How does a nanobody hold on to a surface that mixes exposed backbone, greasy rings and opposite charges side by side? That is the problem posed by this site on the UPF0301 protein ENK55_05030 from Actinomycetota, where a side chain that suits one residue may be at odds with its neighbor.

The target sequence, possibly one domain of the protein: MADERSTTGRTGPAVEGSTAGRLLVATPILRDPNFHRTVLLMLEHHEEGALGIVLNRMVDQPVVDLLPAWGPFLAAPGRVFVGGPVQPETAIGIGYRPDSTSDPTWPSVLDGVGLVDLGKEPEEFPDLERLRVFAGYAGWGPGQLEFELAAGSWFVLDGHLGDVFTPKPESLWEEVVGRQRSRVRLYLHHPVDPRMN

The starting nanobody: DVQLVESGGGVVQPGGSLRLSCVASGYTTPFSVEGWYRQAPGKEREKVAHIYLVGHTRYADSAKGRFTISRDESKNTVYLQMNSLRPEDTAAYYCRAQDEDTHDDYWGQGTLVTVSS

A model of the two together, with the target as the first chain:
Amino acid sequence: MADERSTTGRTGPAVEGSTAGRLLVATPILRDPNFHRTVLLMLEHHEEGALGIVLNRMVDQPVVDLLPAWGPFLAAPGRVFVGGPVQPETAIGIGYRPDSTSDPTWPSVLDGVGLVDLGKEPEEFPDLERLRVFAGYAGWGPGQLEFELAAGSWFVLDGHLGDVFTPKPESLWEEVVGRQRSRVRLYLHHPVDPRMN
Amino acid sequence: DVQLVESGGGVVQPGGSLRLSCVASGYTTPFSVEGWYRQAPGKEREKVAHIYLVGHTRYADSAKGRFTISRDESKNTVYLQMNSLRPEDTAAYYCRAQDEDTHDDYWGQGTLVTVSS
């Protein structure tokens, strides 16, 4: 077994550091119907709790019917996504602003990705390139996420911009997990040291 | 491989016009969100204009009213019409596209615009 960086996302009973800006990917043990086969972007993770948003549960509700001013900026397919079971009536905007690194007043979660206040006018975000609208979010109380990580309920993986704004939510879990399984499979199938080829 | 090729740059006098073109080829996935950037000597690259998938456009303040971005989907080409050019518009102009699935950025090689008397 490679002793450096090799088995990323497959840690022992405790996870070091914050998961903010990373993906939480439901493992097969996670049976909660709110999170079965979900991929979440973690927005916050600190000692008082954690917040995340489910990326891959779309509903058949066009965002333009609810928020017409934001229509031009919507990532395909322009539908509402269910971000989680907490406050399901609350609309949450996640946007991509590639030039926002020079704006210290807008905290990005992942390079250029952050919350967009949907109560403002789109003109207040002149560099906004993509937007996805979520209903509700996922929340964890103090220690709760750490316990679930130790129990093996989640993989913690690096997030990619294409995951956040996926046009294919129904295949996201398989795509994210497949990236890891493919690397692991190549490693495991190599006769001497599959790590590299 | 995906390629973006700019053309239409040149030397013009102040008040003149140029039309830049950006042709995309070699892609196997849809591209969306086309934009034009420029970089003057000694300065950081800046966005000049952006065109969204549905045809909506946005412009930097320095370009508003003078520049127009447009797209011809039948030719997979994005244009930048630059009117009332000023010496401060002198720069290398680059087009930008993104892969709709991965959101990887692609850039052209650039085309030089020089505005001088």

Numbering runs sequentially along each chain, with no antibody scheme. All structures and effects here come from comparing computed interfaces, and none is measured.

At the start, the binder's CDR2 loop lies against the target's Pro72, Phe73 and the stretch from Pro122 to Glu129. Binder Lys47 and Arg96 form salt bridges with target Glu129, while CDR3 reaches target Arg130, Leu161 and Gly162.

## Variant 1: Q98N

We begin in CDR3, where Gln98 hydrogen-bonds to the target's Arg130. Q98N shortens this amide side chain by one carbon.

The change is predicted to strengthen binding, and it gives us a new best design. Asn98 keeps the hydrogen bond, and the only new feature is that binder Arg96 comes close to the like-charged Arg130. These contacts do not explain the gain.

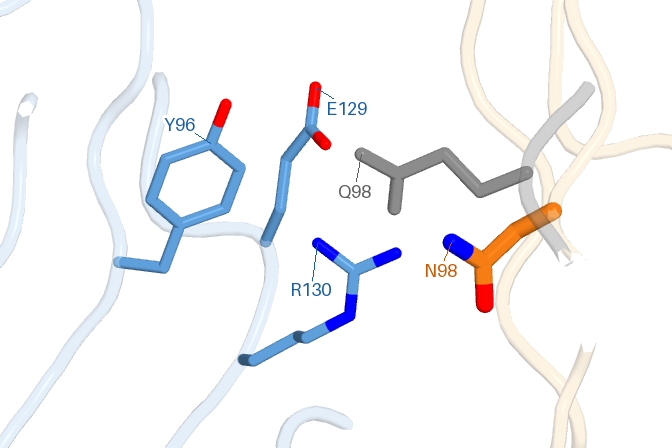
Q98N near target Tyr96, Glu129 and Arg130, with the old side chain gray, the new one orange and target residues blue. These views use one predicted model apiece and draw its polar contacts as dashes; only those that persist from model to model count as bonds in the text.

## Variant 2: L53A+V54A+N98E

In CDR2, Leu53 grazes the target's Ala76 and Val54 rests on its Pro72. Both become alanine, while Asn98, the partner of target Arg130, becomes glutamate.

The calculation strongly disfavors this combination, so we drop it. No reliable bound arrangement emerges. Trimming two hydrophobic side chains may cost packing, and the new charge may fit poorly, but we cannot separate the effects.

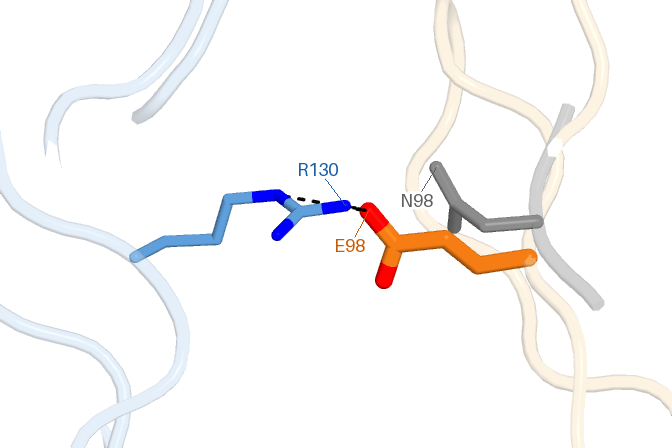
N98E beside target Arg130.

## Variant 3: R58L

Binder Arg58, in CDR2, lies against the target's Phe73 and Pro126 and hydrogen-bonds to the backbone of Pro122, Phe125 and Pro126. R58L substitutes a hydrophobic side chain.

Predicted binding weakens sharply, and arginine stays. The model cannot place this variant with confidence. Leucine could offer packing, but it has no donors for backbone carbonyls, which is probably what matters.

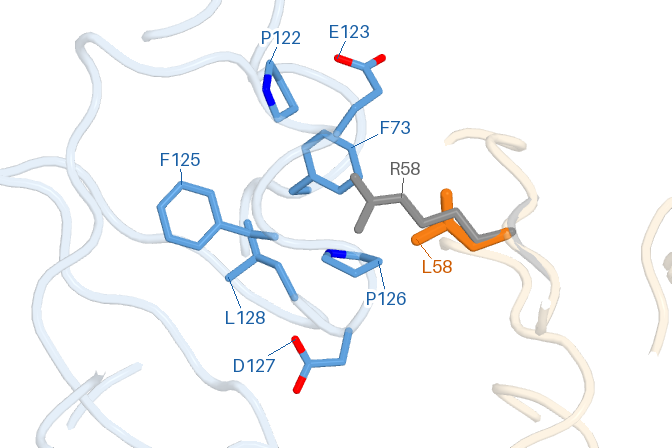
R58L laid onto the earlier design's pose, near target Phe73, Pro122, Phe125 and Pro126.

## Variant 4: H56Y

His56 of CDR2 sits against the target's Pro72 and Phe73. H56Y gives it a larger aromatic ring.

This is predicted to weaken binding, so we keep histidine. Tyr56 touches the same two residues, leaving the cause unclear. The extra bulk finds no new partner.

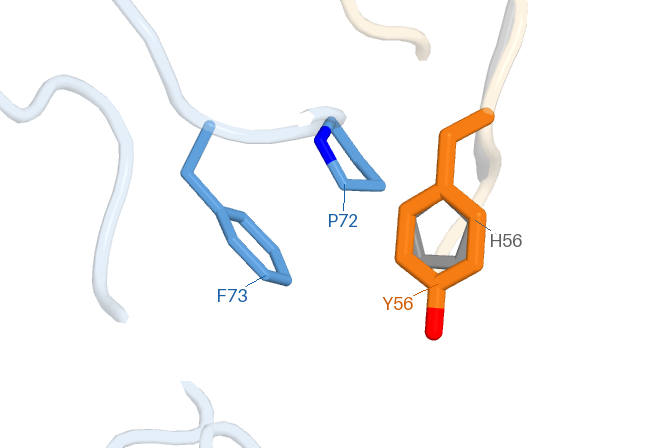
H56Y against target Pro72 and Phe73.

## Variant 5: R58S

R58S puts a small hydroxyl side chain where binder Arg58 bonds to the backbone of the target loop.

The variant is heavily disfavored by the calculation and is set aside. Its placement on the target is uncertain. Serine can donate a hydrogen bond, but is presumably too short to reach the loop.

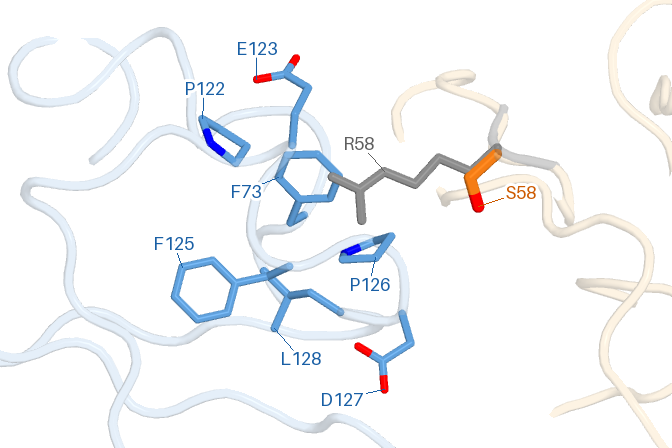
R58S superimposed on the earlier design's pose, with target Phe73 and the stretch from Pro122 to Leu128.

## Variant 6: R58K

With R58K, the side chain facing target Phe73, Pro122, Phe125 and Pro126 keeps its positive charge and much of its length.

Binding is predicted to be far weaker, with no dependable pose, and arginine remains. Charge alone seems insufficient. Arginine's flat guanidinium group spreads its donors over several nitrogens, a geometry that lysine's single amine cannot copy.

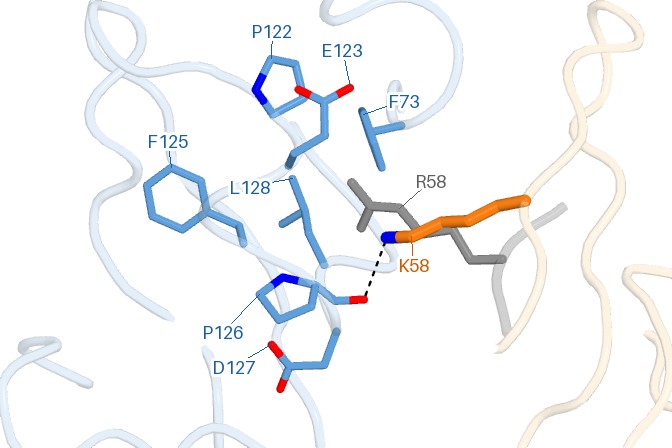
R58K near target Phe73, Pro122, Phe125 and Pro126.

## Variant 7: R58V

R58V replaces the same arginine, which touches the rings of target Phe73 and Pro126, with a short, branched side chain.

The calculation disfavors it by a wide margin, and we discard it. No convincing complex appears, likely because valine has neither the reach nor the donors.

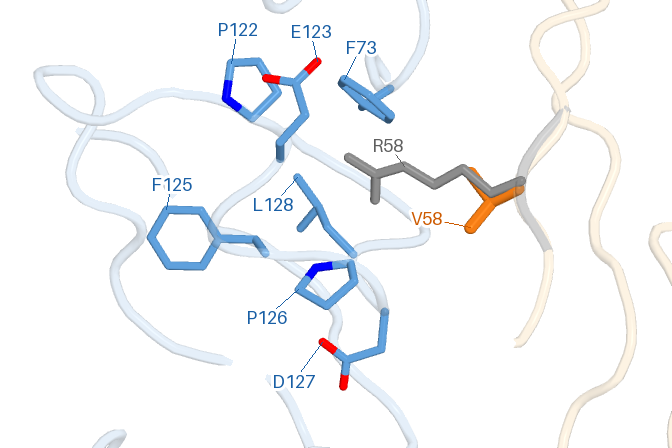
R58V placed on the earlier design's pose, beside target Phe73 and residues Pro122 to Leu128.

## Variant 8: R58D

R58D reverses the charge where binder Arg58 meets the backbone of target Pro122, Phe125 and Pro126.

A large loss of binding is predicted, so the best design so far still carries only Q98N. Again the binder has no well-defined position. Aspartate cannot supply the donors, and the target's nearby Glu123 and Asp127 may also repel it.

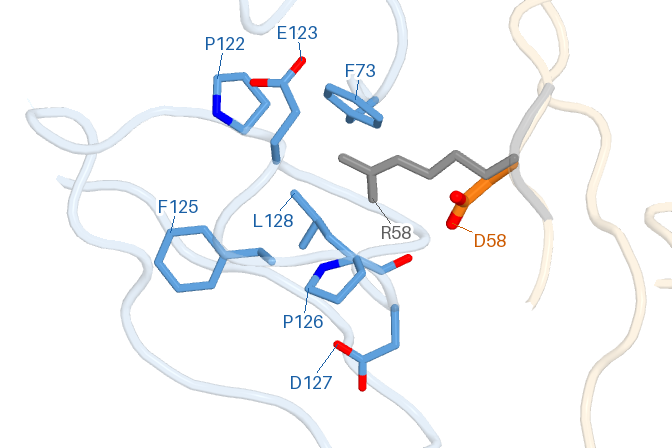
R58D overlaid on the earlier design's pose, with target Phe73, Pro122, Glu123, Pro126 and Asp127.

## Variant 9: Y52F+H56Y+H103F

Here three binder rings change. Tyr52 contacts target Phe73 and Glu129 and hydrogen-bonds to the Leu128 backbone, while His56 touches Pro72 and Phe73. In CDR3, His103 lies against target Arg130, Gly162 and Phe165, with hydrogen bonds to Arg130 and the Phe165 backbone.

Predicted binding is about unchanged, and the variant is not adopted. Phe52 loses its hydrogen bond, and Tyr56 keeps the same neighbors. Phe103 gives up both hydrogen bonds but adds contact with target Tyr96 and Leu161. Since H56Y alone is disfavored, something else here may be compensating.

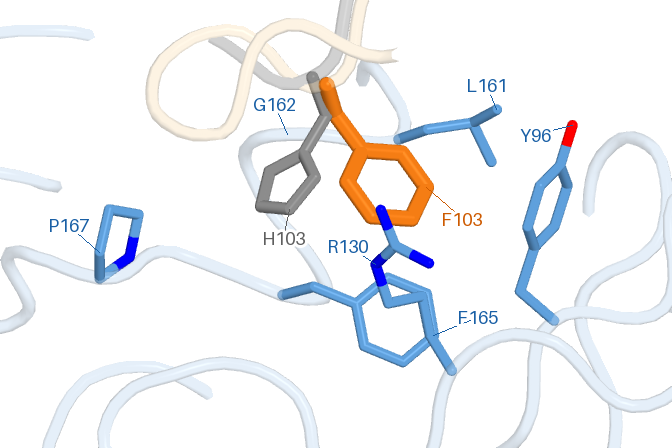
H103F among target Tyr96, Arg130, Leu161, Gly162 and Phe165.

## Variant 10: H103F

Now H103F comes alone, replacing the histidine that hydrogen-bonds to target Arg130 and the Phe165 backbone.

The calculation favors it, and it joins Q98N in the best design so far. Phe103 nestles against the target's Tyr96, Arg130, Leu161, Gly162 and Phe165, and binder Arg96 no longer sits close to Arg130. In this largely hydrophobic patch, broader packing appears to be worth more than the histidine's hydrogen bonds.

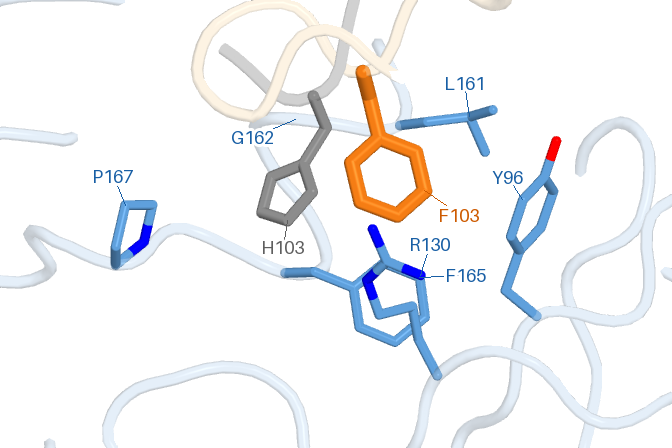
H103F with target Tyr96, Arg130, Leu161, Gly162, Phe165 and Pro167.

## Variant 11: N98K+D101E+F103N

These changes all fall in CDR3. Asn98 bonds to target Arg130, Asp101 brushes Gly162, and Phe103 occupies the patch we just saw.

Together they are predicted to weaken binding greatly, and none is kept. The model finds no trustworthy pose. Losing the ring and putting lysine near Arg130 are both plausible causes, but neither is isolated.

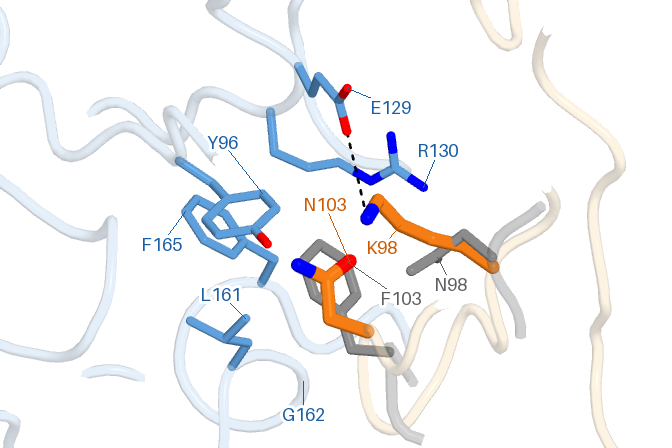
F103N and N98K near target Tyr96, Glu129, Arg130, Leu161 and Phe165.

## Variant 12: D105A

Asp105, toward the end of CDR3, makes only glancing contact with the target's Tyr96. D105A removes its carboxylate.

Stronger binding is predicted, and we carry the change forward. Ala105 itself has no lasting target contact. Elsewhere, binder Glu100 gains a salt bridge with target Arg130, and binder Thr102 forms a backbone-to-backbone hydrogen bond with Gly162, while Asn98 loses its bond to Arg130. The benefit therefore looks indirect, perhaps from CDR3 settling differently.

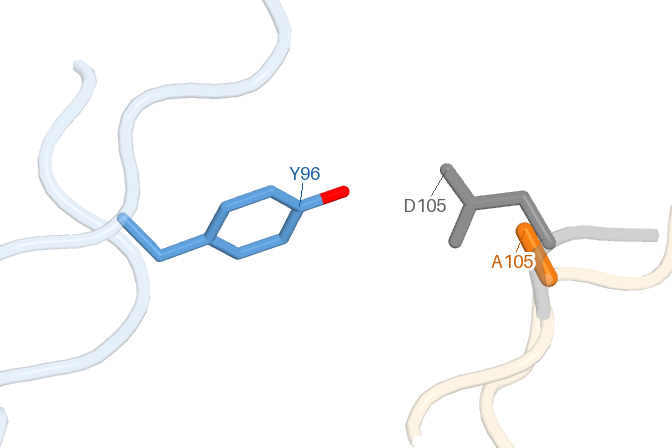
D105A beside target Tyr96.

## Variant 13: R58I+R96H+D101W

Three charged binder residues are replaced. Arg58 holds the target loop's backbone, Arg96 pairs with target Glu129, and Asp101 now pairs with target Lys168.

The calculation comes out strongly against this variant, giving no credible complex, and we leave it behind. Losing Arg58 could be enough, judging by its single replacements, so we learn little about the other two positions.

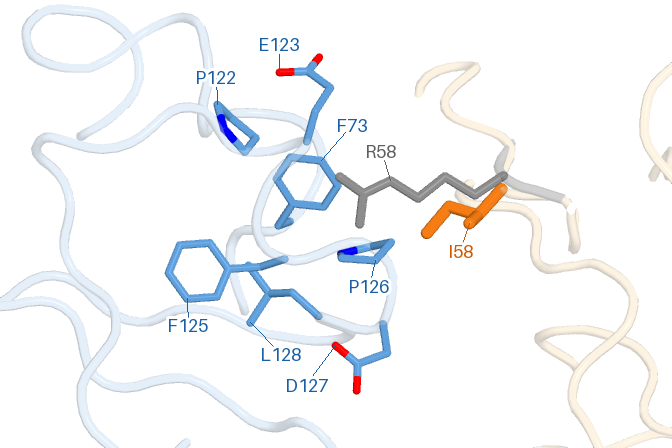
R58I mapped onto the earlier design's pose, near target Phe73, Pro122, Phe125 and Pro126.

## Variant 14: V33L+V54T+N98Q

Val33 in CDR1 has no persistent target contact, Val54 rests on target Pro72, and Asn98 now only skims target Tyr96. N98Q restores the original glutamine.

This set is predicted to strengthen binding and becomes the best design so far. Thr54, similar in shape to valine, keeps the packing and adds a hydrogen bond to the Pro72 backbone. Leu33 still has no steady contact, and Gln98 touches the target only lightly.

Binder Asp101 gains packing and a hydrogen bond with target His160, and takes over the backbone bond to Gly162 from Thr102. Binder Tyr37 and Lys47 lose their links to target Asp99. Threonine's hydroxyl is an appealing explanation, but no single change can claim the credit.

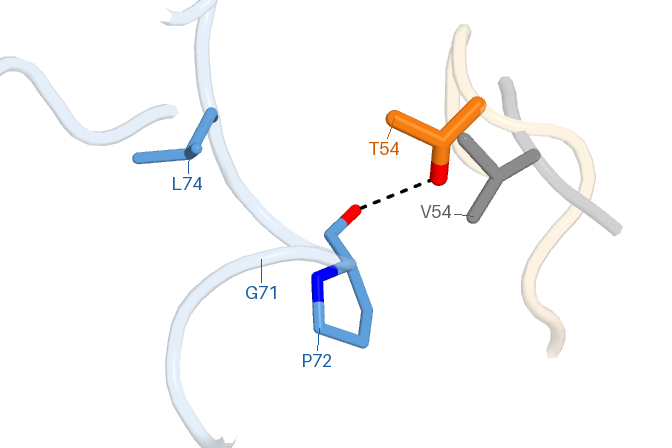
V54T near target Gly71, Pro72 and Leu74.

## Variant 15: Y52F

Binder Tyr52 lies against target Phe73, Leu128 and Glu129 and hydrogen-bonds to the Leu128 backbone. Y52F removes its hydroxyl.

The calculation is essentially indifferent, so tyrosine stays. Phe52 keeps Phe73 and Glu129 but loses Leu128, and binder His56 slips away from Phe73. The hydroxyl's bond apparently contributes little on balance.

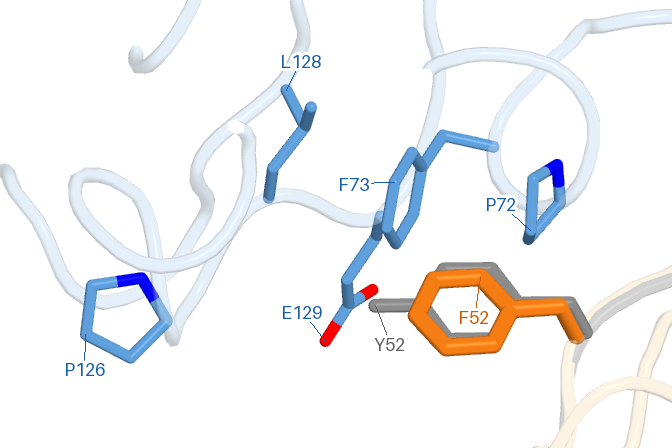
Y52F with target Pro72, Phe73, Pro126, Leu128 and Glu129.

## What this target wants

The best design overall is variant 14, which differs from the start by V33L+V54T+H103F+D105A. Its modelled interface is confident, and its predicted binding is far stronger than the starting design's.

Its sequence: DVQLVESGGGVVQPGGSLRLSCVASGYTTPFSLEGWYRQAPGKEREKVAHIYLTGHTRYADSAKGRFTISRDESKNTVYLQMNSLRPEDTAAYYCRAQDEDTFDAYWGQGTLVTVSS

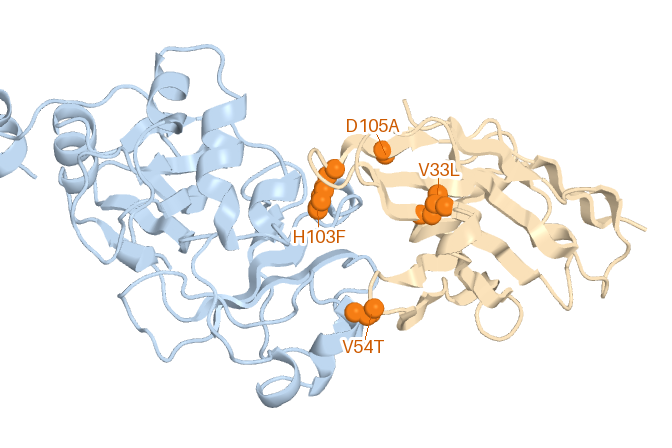
The final complex, with the target pale blue, the binder pale orange and side chains that differ from the start as orange spheres.

The predictions favor, above all, arginine at binder position 58, where it reaches the backbone of target Pro122, Phe125 and Pro126. They also favor phenylalanine at 103, in the patch around target Tyr96, Leu161 and Phe165, and alanine over aspartate at 105. Around target Pro72 and Phe73, they prefer histidine to tyrosine at 56 and accept either tyrosine or phenylalanine at 52. Threonine at 54 fits, although it is only tested alongside other changes.

Complementary charges complete the modelled interface, with binder Lys47 and Arg96 facing target Glu129, Glu34 and Glu100 facing Arg130, and Asp101 facing Arg179. Their individual worth is untested. The calculations argue against replacing Arg58, even with lysine, and more tentatively against trimming positions 53 and 54, putting a charge at 98, or giving up the ring at 103.